The target was ribulose-phosphate 3-epimerase.

Target sequence: MKSSIRISASILSADFGKLNSEIQEVEPFVDMLHVDVMDGHFVPNLTIGPAVVKCINTKLPVDVHLMISDPGKYAPEFSGHCQMISFHAELFSREKLAAMVKQTKKLGVKVGLALNPDKPISLLEPVIDKLDYILIMSVFAGFGGQKFIPETIEKIRALRARGFSGDIEVDGGINPDTIHLAYEAGANIFVAGNAIFGQADRKKAVRLLRQSLMH

Starting minibinder: NRPLEEFKELVRKQAYAEEFDEENMRREFREFFEELEKDEEMLDSDFYFVMQRSFFKLDNLRRALEAGKLSDEELEEEVERILETVERYAQ

All structures and effects on binding here are a prediction model's presumably reasonable guesses, and none was measured.

The first mutant, Arg63→Phe in the binder's fourth helix, was predicted to boost binding. The arginine had only grazed the target's Lys2 and Ser3, whereas the ring lay against Met1 and Lys2. It probably suited the nonpolar parts of those side chains better than another positive charge did. This mutant became the current lead.

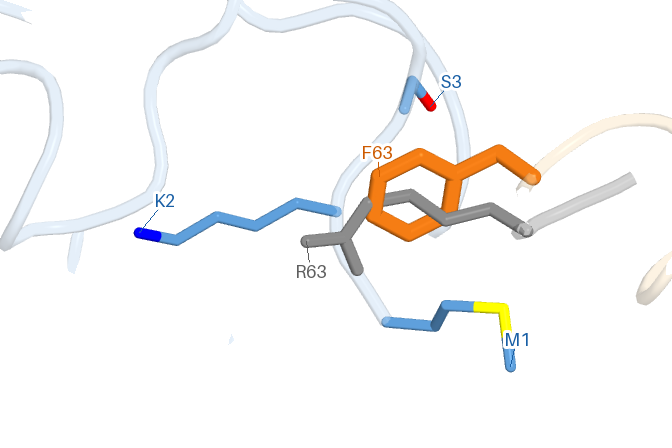
Arg63→Phe, with the old side chain in gray, the new one in orange, and the target's Met1, Lys2 and Ser3 in blue. In every panel, a dashed line is a polar contact in that particular model; the discussion ignores those that don't recur across predictions.

Gln52→Asp, also in helix 4, sharply diminished predicted binding. The glutamine had rested on the target's Arg207 and Arg210 and hydrogen-bonded to the Arg207 backbone. An acid might seem a natural partner for arginines, but the mutant could not be placed reliably. Perhaps a short, charged side chain was too costly to shield from water here.

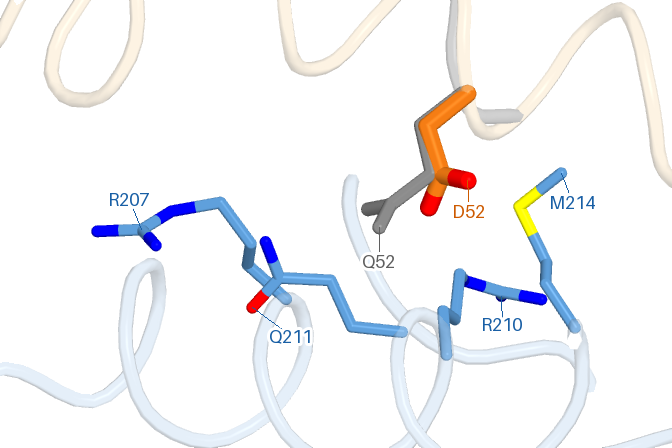
Gln52→Asp, laid onto the lead's pose, with target Arg207, Arg210, Gln211 and Met214.

In helix 2, Arg26→Gly was predicted to diminish binding greatly. The arginine had leaned on the target's Tyr183 and hydrogen-bonded both to it and to the Leu213 backbone. No dependable complex emerged with glycine, which offers none of those side-chain interactions and may also have loosened the helix.

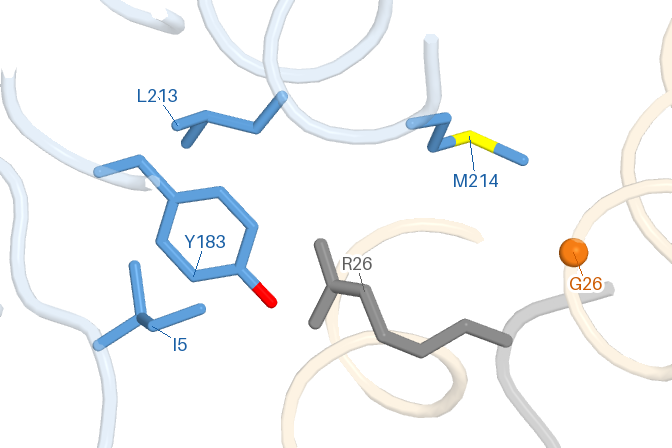
Arg26→Gly near target Ile5, Tyr183, Leu213 and Met214.

Modelled binding fell steeply with Asp46→Leu in helix 4. The aspartate had formed a salt bridge with the target's Lys203. Leucine is similar in size but cannot pair with a charge, which may be why the mutant had no well-defined binding mode.

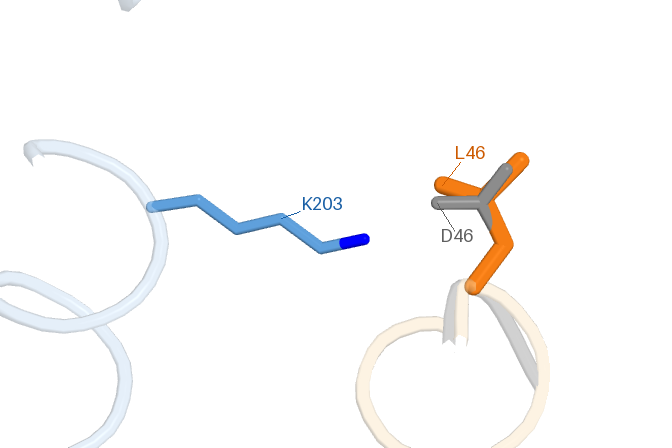
Asp46→Leu, superimposed on the lead's pose, beside target Lys203.

Reversing the same charge, Asp46→Arg, was also expected to diminish binding severely. The binder's placement was again uncertain, but the mutation presumably turned an attraction to the target's Lys203 into a repulsion. The current lead kept Asp46.

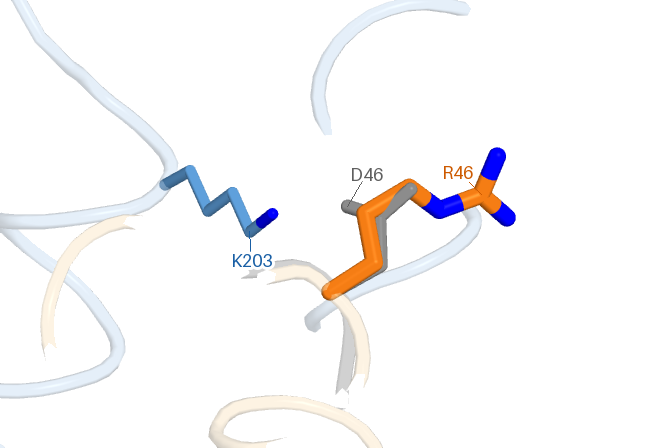
Asp46→Arg, superimposed on the lead's pose, beside target Lys203.

Asp59→Leu in helix 4 gave a large predicted boost. Both side chains merely brushed the target's Ile5, so direct contacts explained little, though removing a charge beside a hydrophobic residue may have helped. Elsewhere, binder Glu22 gained packing against target Lys2 and a hydrogen bond to Tyr183, binder Arg26 added a hydrogen bond to the target's Met214 backbone, and binder Phe63 left target Met1. Leu59 joined Phe63 in the current lead.

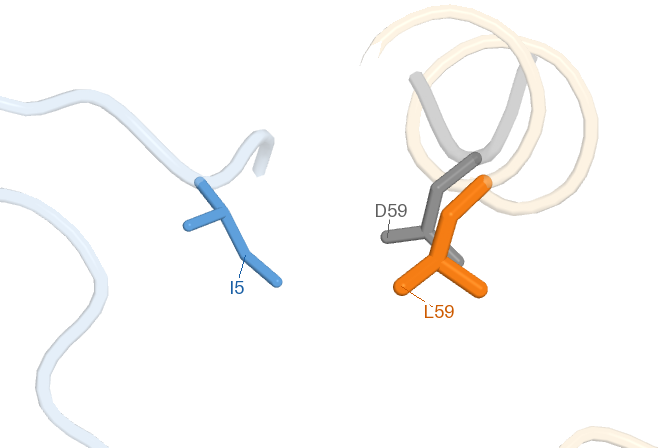
Asp59→Leu next to target Ile5.

Arg53→Glu, in the same helix, was predicted to diminish binding. Although close to the target's positively charged Arg210, the arginine had donated a hydrogen bond to the backbone of target Pro28. Glutamate lost that bond and sat near the target's Asp31, apparently exchanging one repulsion for another.

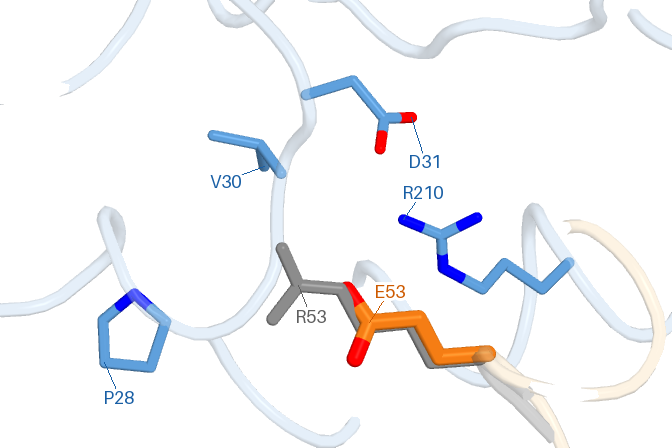
Arg53→Glu among target Pro28, Val30, Asp31 and Arg210.

The reversion Phe63→Arg strongly diminished computed binding. In the current lead, the ring lay against the target's Lys2 and Ile5. Arginine still touched Lys2 and hydrogen-bonded to target Tyr183, but it gave up Ile5 and brought like charges together. Binder Glu22 also lost its packing on Lys2. These costs seemed to outweigh both the new bond and a fresh contact between binder Lys69 and target Met1.

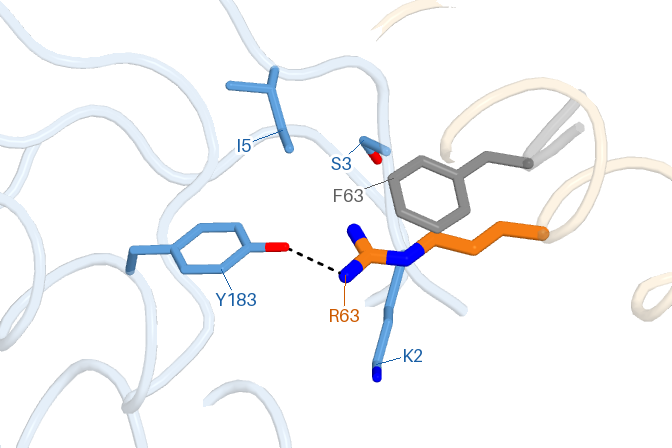
Phe63→Arg with target Lys2, Ser3, Ile5 and Tyr183.

Leu59→Ile left predicted binding essentially unchanged. Each isomer only skimmed the target's Ile5, suggesting that nonpolar character mattered more here than the position of the branch. The current lead retained leucine.

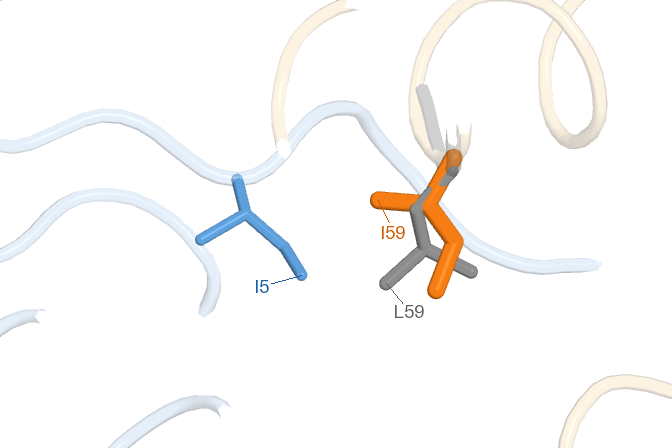
Leu59→Ile next to target Ile5.

In helix 3, Leu43→Tyr was expected to diminish binding. Tyrosine preserved the leucine's packing and main-chain hydrogen bond with target Arg207, and it added packing and a hydrogen bond with target Gln211. The contacts therefore did not explain the decline, a reminder that extra interactions need not improve a design.

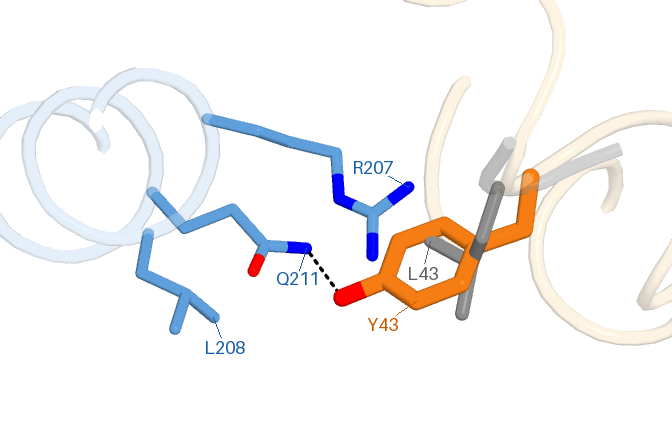
Leu43→Tyr alongside target Arg207, Leu208 and Gln211.

A large drop in modelled binding followed Phe63→Met. Where the ring had settled against the target's Lys2 and Ile5, methionine made only glancing contact along Met1 to Ile5, and binder Glu22 no longer packed against Lys2. Hydrophobicity alone seemed insufficient, with this target loop favoring a broad, rigid ring over a flexible chain.

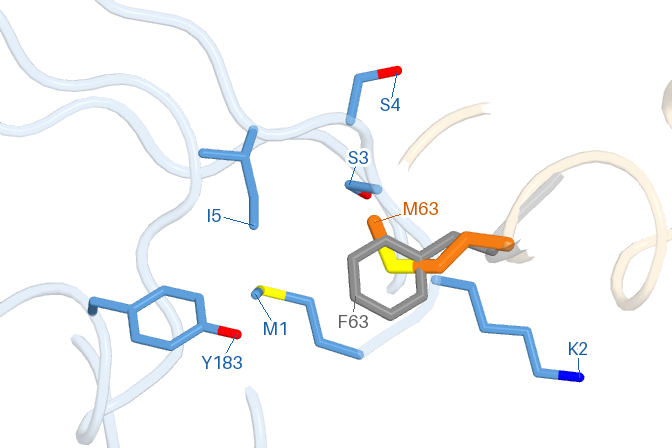
Phe63→Met with target Met1 through Ile5 and Tyr183.

Gln52→Leu was predicted to boost binding. Leucine gave up the hydrogen bond to the target's Arg207 backbone, but stayed against Arg207 and Arg210 and also reached Met214. Binder Phe49 gained contact with Arg207 as well. The arginines' hydrocarbon stems and the methionine likely formed a greasier surface than the nearby charges suggested. Leu52 was carried into the current lead.

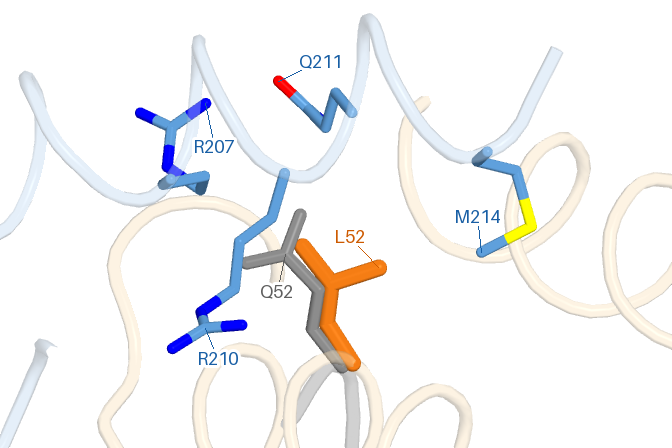
Gln52→Leu among target Arg207, Arg210, Gln211 and Met214.

With Asp46→Thr, computed binding was greatly diminished. Threonine still engaged the target's Lys203, but through a neutral hydrogen bond in place of the salt bridge. Together with the leucine and arginine mutants, this pointed to a need for the negative charge itself.

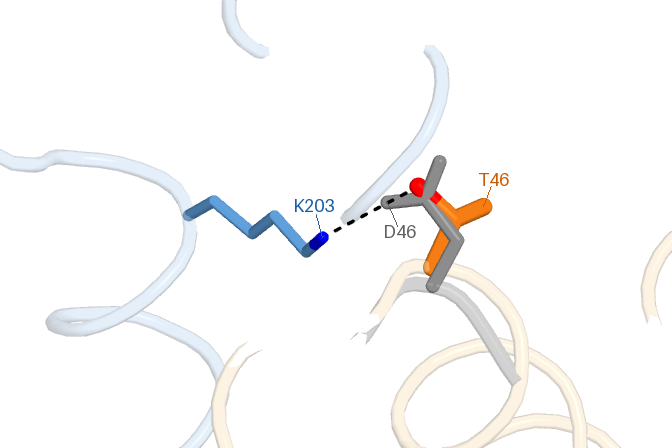
Asp46→Thr beside target Lys203.

Asn60→Ser in helix 4 diminished predicted binding. Like asparagine, serine touched the target's Ser4 and hydrogen-bonded to the Ile5 backbone, and it even added a bond to Ser4. However, binder Phe63 lost its packing against Ile5, so the cost may have been indirect.

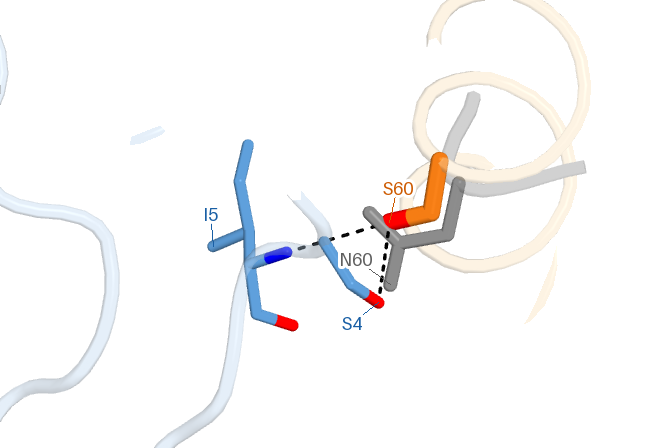
Asn60→Ser facing target Ser4 and Ile5.

Phe29→Asp in helix 2 was predicted to diminish binding sharply. Neither side chain made much contact with the target's Met214. Binder Glu22 lost its packing on target Lys2, while binder Arg30 and Asn60 gained hydrogen bonds to the target's Met214 backbone and Ser4, respectively. These shifts hardly accounted for so large an effect, and the ring may instead have supported the binder's own fold.

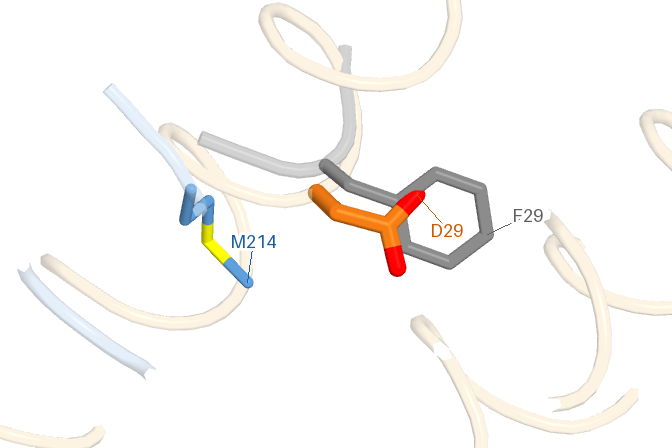
Phe29→Asp near target Met214.

Leu52→Lys brought a steep fall in expected binding. Leucine had fitted against the target's Arg207, Arg210 and Met214, whereas the lysine mutant found no convincing position on the target. Repulsion from the arginines was plausible, and since aspartate had also fared badly, the site appeared to disfavor either charge.

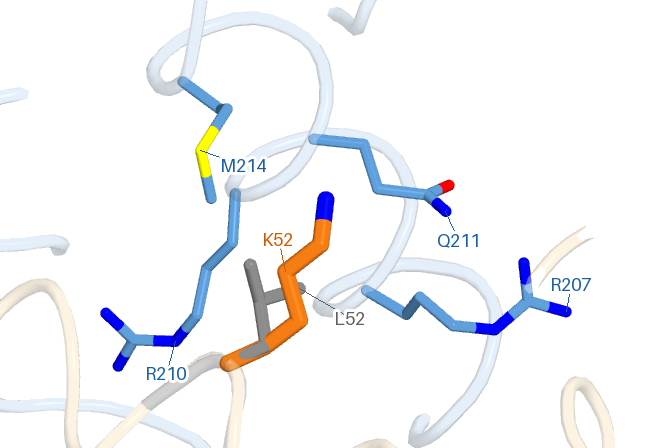
Leu52→Lys, laid onto the lead's pose, with target Arg207, Arg210, Gln211 and Met214.

Arg26→Met heavily diminished modelled binding. Methionine lay against the target's Tyr183 and Met214 but lacked the arginine's hydrogen bonds to Tyr183 and to the Leu213 and Met214 backbones. Binder Glu22 also lost its packing on target Lys2. New contacts from binder Arg30, Leu59 and Phe63 to target Met214, Ile5 and Ser3, respectively, did not compensate. As with glycine, the missing guanidinium group was the likely cause.

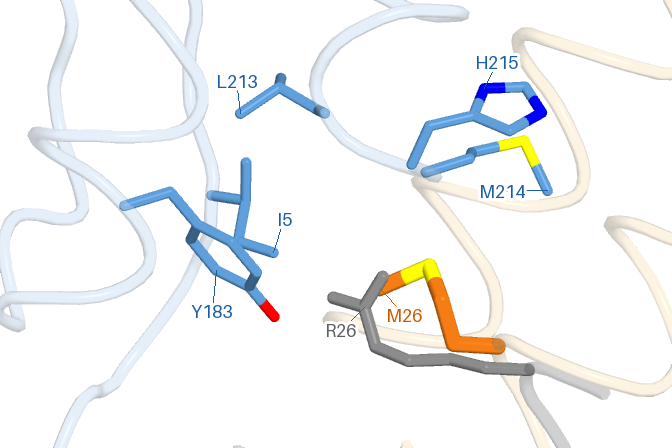
Arg26→Met with target Ile5, Tyr183, Leu213, Met214 and His215.

The best design overall combined Gln52→Leu, Asp59→Leu and Arg63→Phe. It had a confidently modelled interface and was predicted to bind far better than the starting minibinder.

Final sequence: NRPLEEFKELVRKQAYAEEFDEENMRREFREFFEELEKDEEMLDSDFYFVMLRSFFKLLNLRFALEAGKLSDEELEEEVERILETVERYAQ

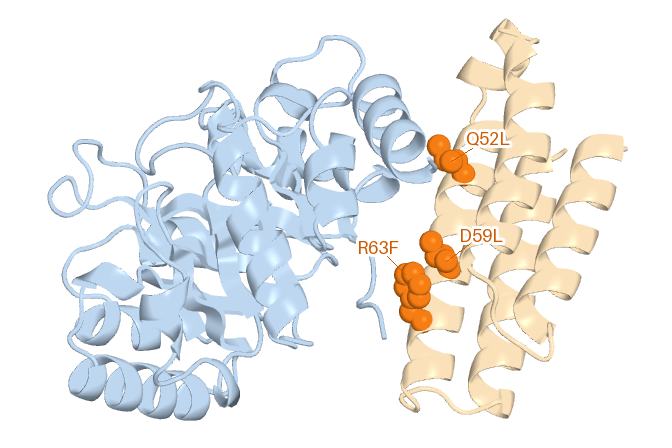
The final complex, with the target in pale blue, the binder in pale orange, and binder Leu52, Leu59 and Phe63 as orange spheres.

Taken together, the predictions favored a nonpolar face on the binder's fourth helix. That meant leucine at 52 against the target's Arg207, Arg210 and Met214, leucine or isoleucine at 59 near target Ile5, and an aromatic ring at 63 against target Lys2 and Ile5. Binder Phe33, Tyr48, Phe49, Phe55 and Phe56 supplied further packing, though none was varied. Around this face, the preferred polar anchors were aspartate at 46 for target Lys203, arginine at 26 for target Tyr183 and the Leu213 and Met214 backbones, and arginine at 53 for the backbone of target Pro28. The predictions also favored keeping binder Phe29, Leu43 and Asn60. They argued against placing charges at 29, 52, 59 or 63, and against trading a charged anchor for a neutral residue, even one that still reached the same partner.